# Side-chain replacements in a nanobody directed at a bacterial ABM domain

The site examined here, on a bacterial ABM domain-containing protein, posed a problem of mixed chemistry. Its largely helical surface placed small hydrophobic side chains among aspartates and glutamates, so a binder had to cover nonpolar surface without stripping acidic groups of water and leaving them unpaired. All structures and outcomes below came from a predictive model rather than measurement, and real binding may differ.

Target sequence: MLLQIYFKVSDENGRAFEEMFRDVYVPAMQVQEGYIGSRLLRLFSPEMHSEISARNTEFNYQMNLVFDTEENRRNWAASDEHSVAFPKAQALAEDVAWRAYDVAEEDSFK

Starting nanobody: QVQLVETGGGLVQAGGSLRLSCVASGGTFSDYRFGWFRQAPGKERDFVAGIARNGRATYYQDSVKGRFTISRDNAKNTVYLQMNSLKPEDTAVYYCKARKGGTRYSDEDGIVWGRGTLVTVSS

This is the structural model for those sequences.
């Protein structure tokens, strides 16, 4: 399963947010059952979005979190380590939202 | 159910070191992930450190990161907390917590606590 978490982060906090993901959020997930992996994504500039006709959003950062099951993702969300890590991510952001997905199909092109 | 007994607490001067041990019995040790918590007088019990079932991943509260090390020895059914550069604010009762893998985190049947061991750090 995939959880997408959207963050609105000021330009001033951008570097601190990326360092927090690496140094705080990733280690907290690595101790969890069923954690597979994650990515932190930075939104392209508004100029770059215009060039590709992409829709704009105020959420300039996105975490993609992958767990083997929704149960284990819920175990992560309720974990002691999450209770320490998530407030630090929130403290660097002006807004937070999320969506969860089942992976319907997958391809790995070499 | 696993049973947990903490040892290694005591009185130590600031800047000193202690090693806490949590011995697990009555279960399959490798089925569990472990954490250390502490409770100072008049405060809530706070997270200190966690370790994965396979022992490869660890996590620490910021106030102890770089000073404390959690580890596990599956052959001895023991979890350790190595505490270095101790400060008076580290004074607390330290508790070992176990959670069986594959259980809901909120499920009390999957959680086991030790009795605690007192650590006193004098200035």
């Amino acid at each position: 399963m995939l959880l997408q978490i959207y963050f609105k982060v000021s330009d001033e906090n951008g570097r601190a947010f990326e360092e927090m993901f690496r140094d705080v959020y990733v280690p907290a997930m690595q101790v969890q059952e069923g954690y597979i992996g994650s990515r932190l994504l930075r939104l392209f500039s508004p100029e770059m979005h215009s060039e590709i006709s992409a829709r704009n959003t105020e959420f300039n950062y996105q975490m993609n979190l992958v767990f083997d099951t929704e149960e284990n993702r819920r175990n992560w969300a309720a974990s002691d380590e999450h209770s320490v890590a998530f407030p630090k991510a929130q403290a660097l952001a002006e807004d937070v939202a999320w969506r969860a997905y089942d992976v319907a199909e997958e391809d790995s092109f070499k | 159910q696993v049973q947990l007994v903490e040892t290694g607490g005591g009185l130590v001067q600031a800047g000193g070191s202690l090693r806490l041990s949590c011995v697990a019995s009555g279960g399959t040790f490798s089925d569990y992930r472990f954490g250390w918590f502490r409770q100072a007088p008049g405060k809530e019990r706070d997270f200190v450190a966690g370790i994965a079932r396979n022992g490869r991943a660890t996590y620490y509260q910021d106030s102890v990161k770089g000073r404390f090390t959690i580890s596990r020895d599956n052959a001895k059914n023991t979890v350790y907390l190595q505490m270095n550069s101790l400060k008076p604010e580290d004074t607390a009762v330290y508790y070992c917590k176990a959670r069986k893998g594959g259980t809901r985190y909120s499920d009390e049947d999957g959680i086991v606590w030790g009795r605690g061991t007192l650590v006193t750090v004098s200035s």

Residues were numbered sequentially along each chain, not by an antibody scheme. In the starting model, the nanobody's R33, R53 and K97 formed salt bridges with target E81, E33 and D80, respectively, while its D62 paired with target K88. Nanobody Y59 and the framework residues F37 and F47 lay against the helices, and Y105 of CDR3 met the target between N75 and D80. Every replacement was made in the nanobody, and each trial was built on and compared with the running best, initially this starting design.

## Trial 1. G50L, A52M and R53K

The CDR2 replacements G50L, A52M and R53K were together predicted to be damaging. Previously G50 had grazed target V31 and E81, A52 had rested on V31, and R53 had formed its salt bridge with E33. The variant could not be placed reliably on the target. Since lysine preserved the charge, crowding by leucine and methionine was a plausible cause, although none was tested alone.

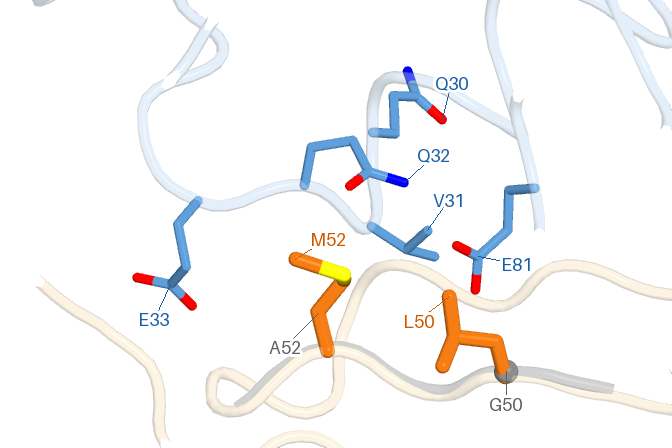
A52M and G50L, laid onto the earlier pose near target V31 and E81, with old side chains in gray, new ones in orange and target residues in blue. These views use one predicted model apiece and draw its polar contacts as dashes; the description keeps to bonds found in a majority of the models.

## Trial 2. R33H, G50V and Y105R

A damaging effect was predicted for R33H, G50V and Y105R, and the binding mode became uncertain. In CDR1, R33 had contacted target V31, hydrogen-bonded to Q32 and paired with E81. Histidine, shorter and mostly neutral, would be unlikely to do all this. The variant also enlarged position 50 and removed the tyrosine hydrogen-bonded to target D80, leaving several possible causes.

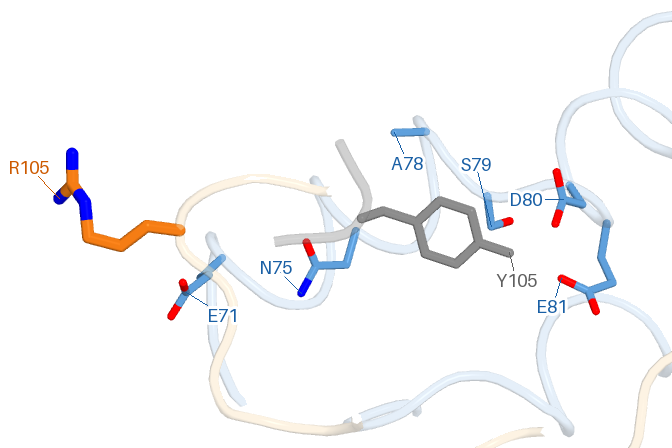
Y105R, laid onto the earlier pose beside target N75, A78, S79 and D80.

## Trial 3. R33H, R104H and Y105H

Combining R33H, R104H and Y105H was predicted to be damaging. No dependable pose emerged. R104 had only brushed target E71 and N75, so the loss of R33 or Y105 seemed the likelier explanation. Removing two arginines also reduced the positive charge facing an acidic surface.

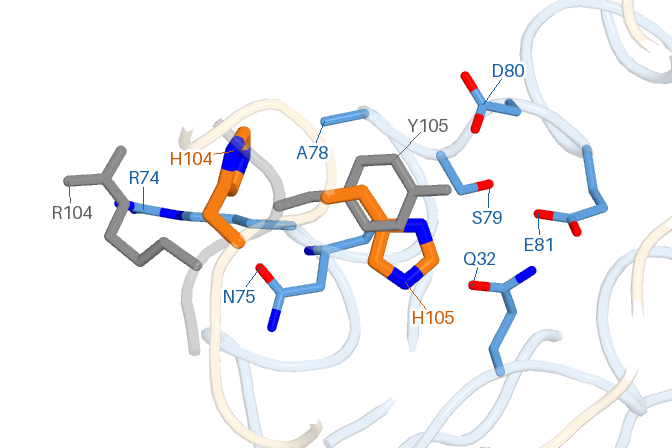
Y105H and R104H near target R74, N75, A78 and D80.

## Trial 4. G50Y, T58L and Y105K

G50Y, T58L and Y105K proved damaging in the prediction, which settled on no clear binding mode. In CDR2, T58 had lain lightly against target P27 and V31. Tyrosine at position 50 may have demanded space that glycine had left free, but the simultaneous changes at 58 and 105 prevented attribution. The starting design remained the running best.

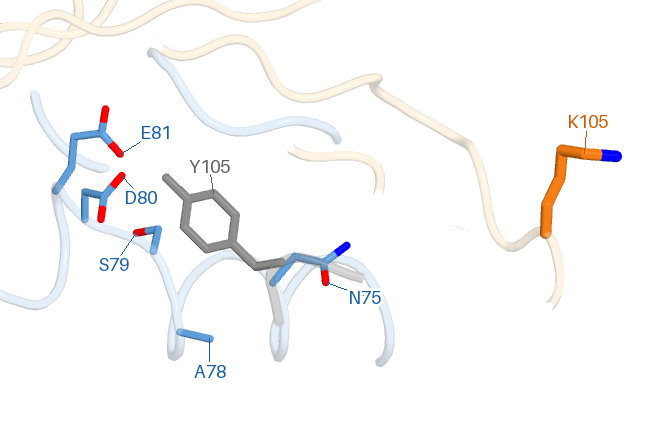
Y105K, laid onto the earlier pose beside target N75, A78 and D80.

## Trial 5. G101R

The CDR3 replacement G101R was predicted to be tolerated. Arginine made fuller contact with target E33 than glycine had, but formed no salt bridge, and nanobody Y105 stopped packing against target D80. Bringing a positive charge near an acid thus gave no net gain, and the replacement was not kept.

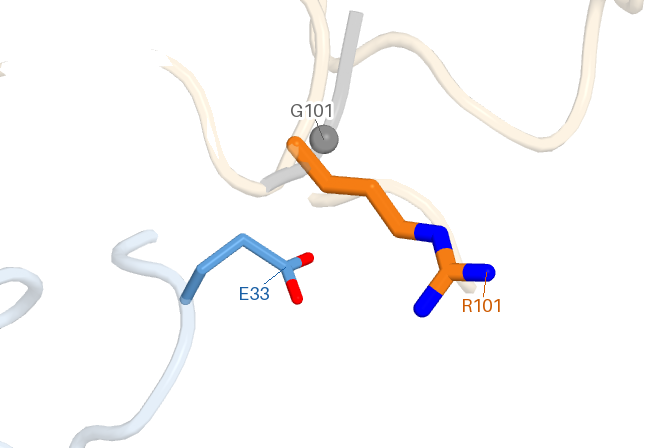
G101R beside target E33.

## Trial 6. T58S

For T58S, the predicted effect was advantageous. Serine, which lacks threonine's methyl group, kept a slight contact with target V31 and relinquished that with P27. Elsewhere, nanobody R33 gained a hydrogen bond to the V31 backbone, while K65 lost its bond to the target D23 backbone and Y105 its packing against D80. These mixed changes did not clearly explain the gain, though the nanobody may have settled slightly differently. The variant became the running best.

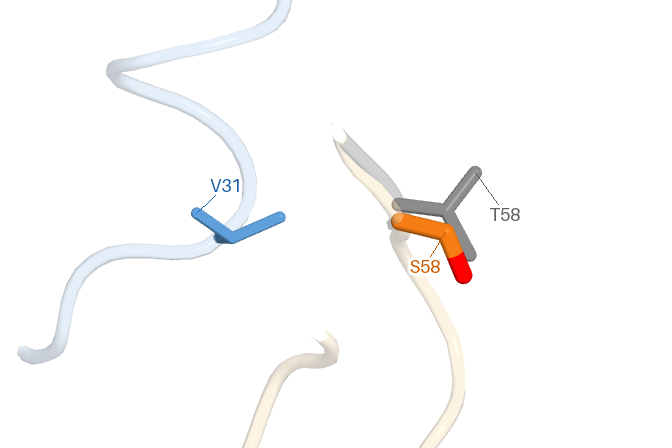
T58S beside target V31.

## Trial 7. Y59F

Y59F, in CDR2, was predicted to be strongly advantageous. Tyrosine had lain against target P27, A28, V31, E81 and V84. Phenylalanine preserved these contacts and also reached V24, while nanobody K65 recovered its hydrogen bond to the target D23 backbone. Burying a hydroxyl is costly unless it finds a partner, so its removal probably let the ring fit this mainly nonpolar patch better. F59 joined S58 in the running best.

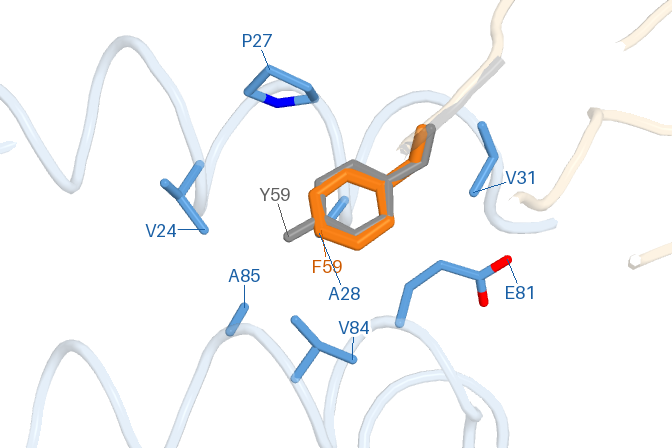
Y59F among target V24, P27, A28, V31, E81 and V84.

## Trial 8. G102Y

With G102Y, the prediction was essentially unchanged, making the replacement tolerated. Glycine at this CDR3 position had made no persistent contact, and tyrosine only skimmed target E33 and N75. The ring apparently buried too little surface to matter, and it was not adopted.

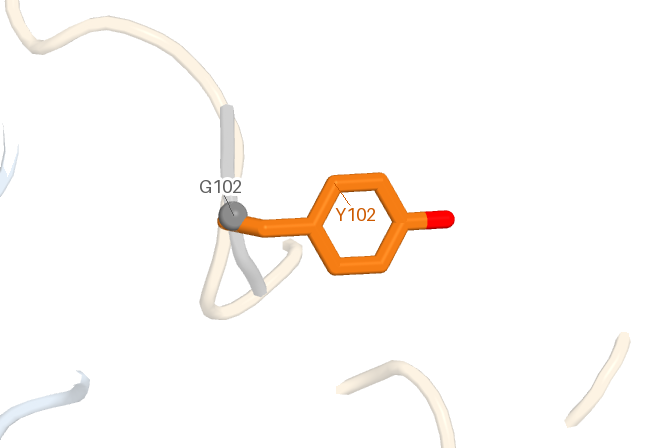
G102Y, with no target residue close enough to be drawn.

## Trial 9. F59Y, G102Y and Y105G

Together, F59Y, G102Y and Y105G were predicted to be severely damaging. Restoring the hydroxyl at position 59 cost the contact with target V24, and Y102 again touched the target only lightly. Position 105, by then held only through a backbone hydrogen bond to target N75, disengaged. The reversal of trial 7 was the most likely cause, although Y105G could have contributed.

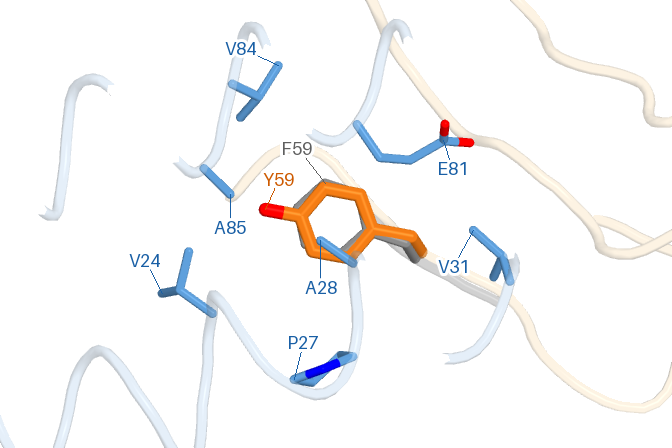
F59Y among target V24, P27, A28, V31 and V84.

## Trial 10. I111T

I111T was predicted to be tolerated. Neither residue at this CDR3 position engaged the target consistently, so exchanging a hydrophobic side chain for a polar one had little to act on. The running best was unchanged.

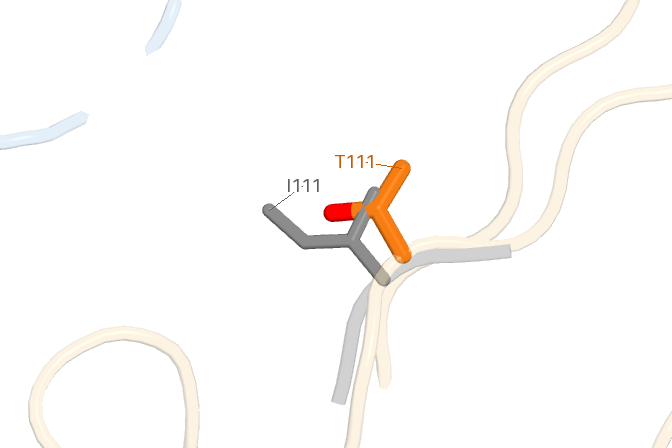
I111T, with no target residue near enough to be shown.

## Trial 11. R33W, R104H and Y105E

The prediction for R33W, R104H and Y105E was severely damaging. Tryptophan contacted and hydrogen-bonded to target E81, but arginine's salt bridge and its contacts with V31 were lost. H104 and E105 both met target A78, and E105 brought a negative charge close to D80. New salt bridges from nanobody R99 to target D80 and E81, and backbone bonds from G102 and H104 to target N75, did not compensate. Charge repulsion and the loss of R33 were both credible causes.

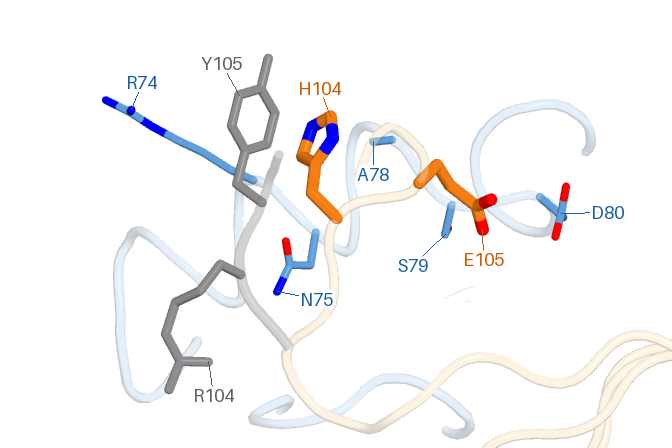
Y105E and R104H near target N75, A78 and D80, with the old binder laid onto the new pose.

## Trial 12. G50P, R53T and S58A

G50P, R53T and S58A, all in CDR2, were predicted to be highly damaging. The variant had no well-defined position on the target. Threonine could not reproduce the salt bridge to target E33, proline would restrict the backbone beside target V31 and E81, and alanine lacked serine's hydroxyl. Their separate effects were not resolved.

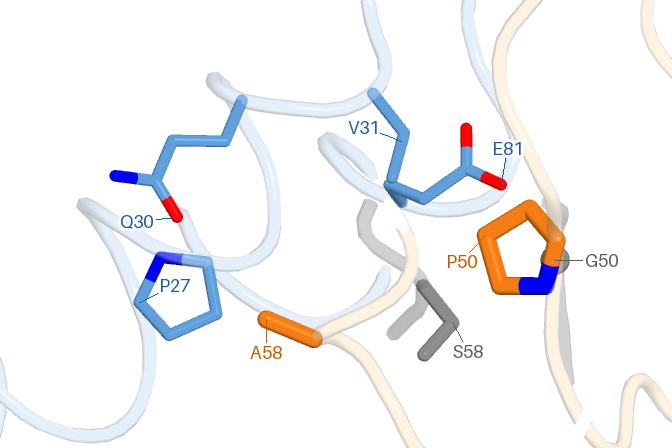
S58A and G50P near target P27, Q30, V31 and E81.

## Trial 13. Y105G

On its own, Y105G was predicted to be tolerated. The backbone hydrogen bond to target N75 gave way to slight contacts with N75 and A78. Despite its extensive contacts in the starting model, the ring was evidently dispensable in the running best, which strengthened the case against F59Y in trial 9. With no gain, the replacement was not retained.

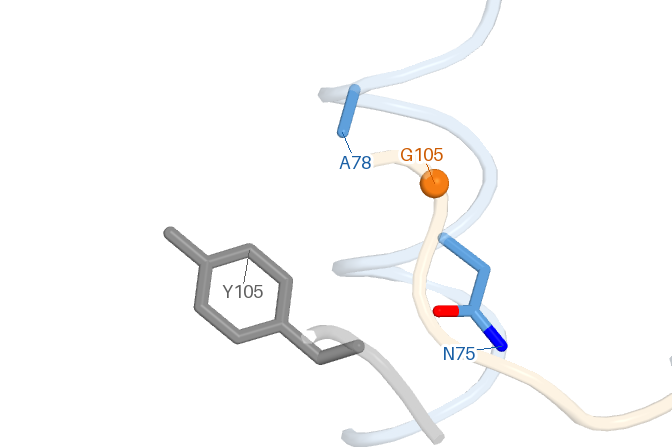
Y105G near target N75 and A78, with the old binder laid onto the new pose.

## Trial 14. F59I

A severely damaging outcome was predicted for F59I, and no credible pose was found. Isoleucine is hydrophobic, but shorter and branched, and probably could not span target V24, P27, A28, V31 and V84 as the flat ring had. Hydrophobicity alone did not suffice.

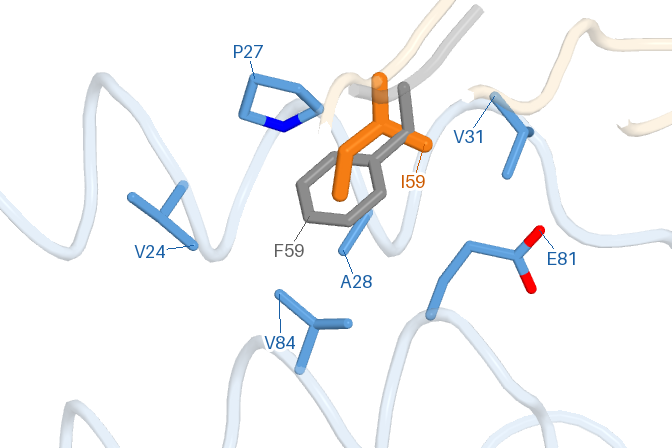
F59I near target V24, P27, A28, V31 and V84.

## Trial 15. F59W

F59W was predicted to be strongly damaging. Tryptophan retained phenylalanine's contacts except that with target V24, the same one that tyrosine had lacked. Taken with trial 14, this suggested a patch suited to a flat ring no larger or more polar than phenylalanine.

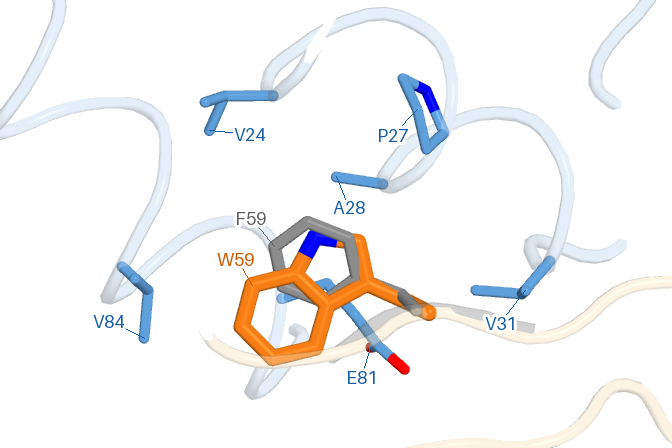
F59W among target V24, P27, A28, V31 and V84.

## Trial 16. R53S, F59W and G101A

The combination of R53S, F59W and G101A was predicted to be severely damaging. Serine replaced the salt bridge to target E33 with a hydrogen bond, A101 rested against E33, and W59 again missed target V24. Because F59W alone had caused a large loss, the result said little about the other replacements.

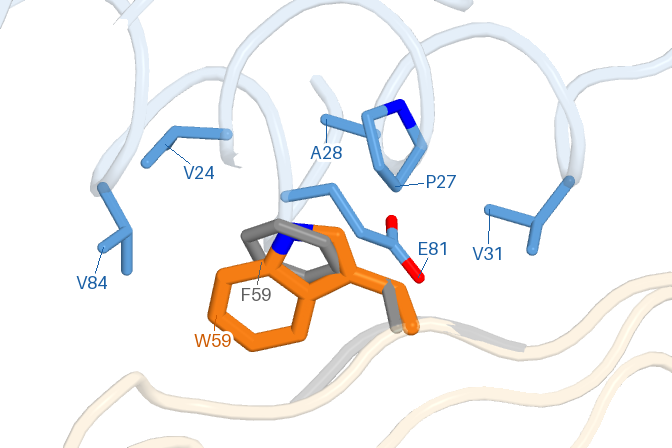
F59W, within the combined variant, near target V24, P27, A28 and V84.

## Trial 17. A57Y, R99I and G102Y

A57Y in CDR2, with R99I and G102Y in CDR3, was predicted to be advantageous. Y57 kept alanine's contact with target Q30 but not V31. Previously disengaged positions now reached the target, I99 grazing D80 and Y102 lying against E71 and N75. Nanobody R33 exchanged its hydrogen bond to the target V31 backbone for one to Q32, F59 lost contact with V31, and Y105 lost its bond to N75. Broader coverage of the site's edges may have helped, but no single replacement could be credited, and G102Y alone had been neutral. All three entered the running best.

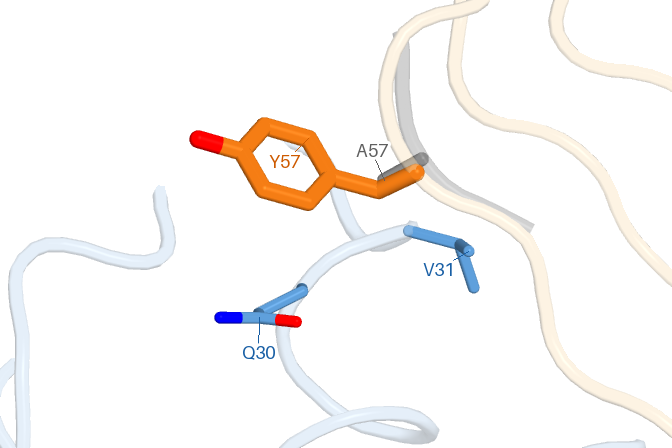
A57Y beside target Q30 and V31.

## Trial 18. T103P

The predictions indicated that T103P was tolerated. Threonine had only brushed target N75, and proline made no lasting contact. This part of CDR3 appeared to accept a more constrained backbone without benefiting, and T103 was kept.

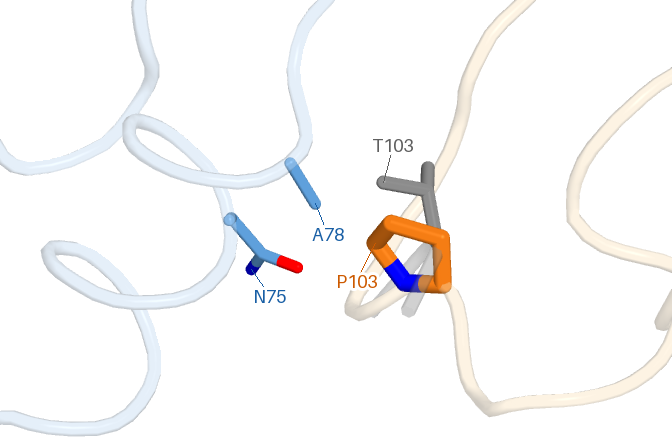
T103P near target N75 and A78.

## Trial 19. Y102N

Y102N was predicted to be tolerated. Asparagine remained against target E71 but no longer reached N75. The aromatic ring therefore seemed unnecessary for sustaining the gain of trial 17, and the running best stayed as it was.

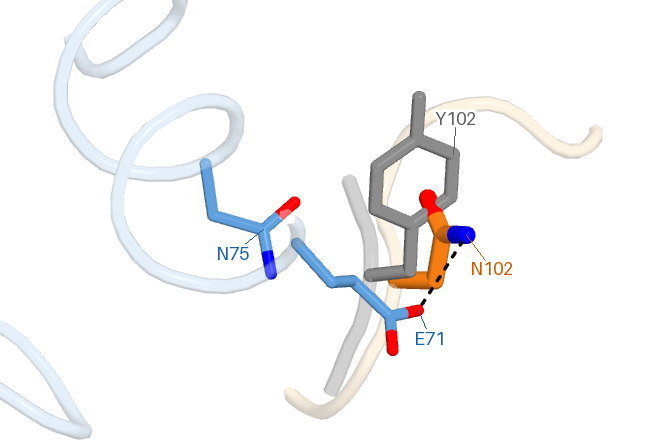
Y102N near target E71 and N75.

## The resulting design and the requirements of the site

The overall best was the design from trial 17, carrying A57Y, T58S, Y59F, R99I and G102Y. It was predicted to be far better than the start, with a confidently modelled interface.

Final nanobody: QVQLVETGGGLVQAGGSLRLSCVASGGTFSDYRFGWFRQAPGKERDFVAGIARNGRYSFYQDSVKGRFTISRDNAKNTVYLQMNSLKPEDTAVYYCKAIKGYTRYSDEDGIVWGRGTLVTVSS

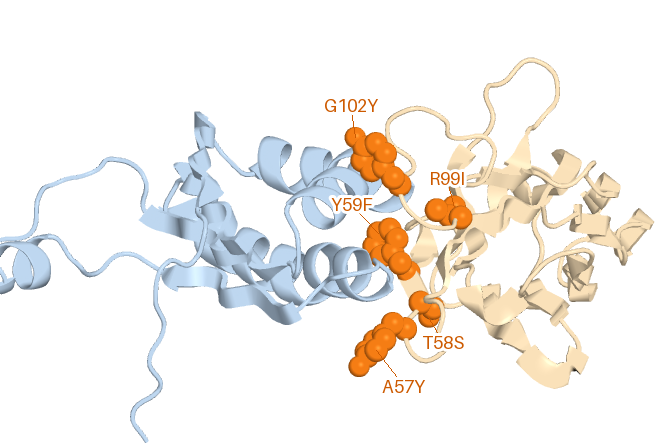
The final complex, with the target in pale blue, the binder in pale orange and side chains that differ from the start as orange spheres.

Above all, the predictions favored phenylalanine at nanobody position 59, against target V24, P27, A28, E81 and V84. Tyrosine, tryptophan and isoleucine were all much poorer there. Serine was preferred to threonine at 58, and Y57, I99 and Y102 were favored as a group. Framework F37 and F47 supplied further aromatic contact around target D80, E81 and V84, although neither was varied.

Around this core, the models retained complementary charges, pairing nanobody R33, R53, K97 and D62 with target E81, E33, D80 and K88, respectively. The last two pairs went untested. Every variant that replaced R33, R53 or the small G50 fared worse, as did the one placing an acid near target D80, but always alongside other replacements, so these were cautions rather than isolated effects. Single changes at CDR3 positions 101, 102, 103, 105 and 111 mattered little. The predictions thus favored a closely fitting nonpolar ring, little bulk at position 50, and positive side chains paired with the surrounding acids.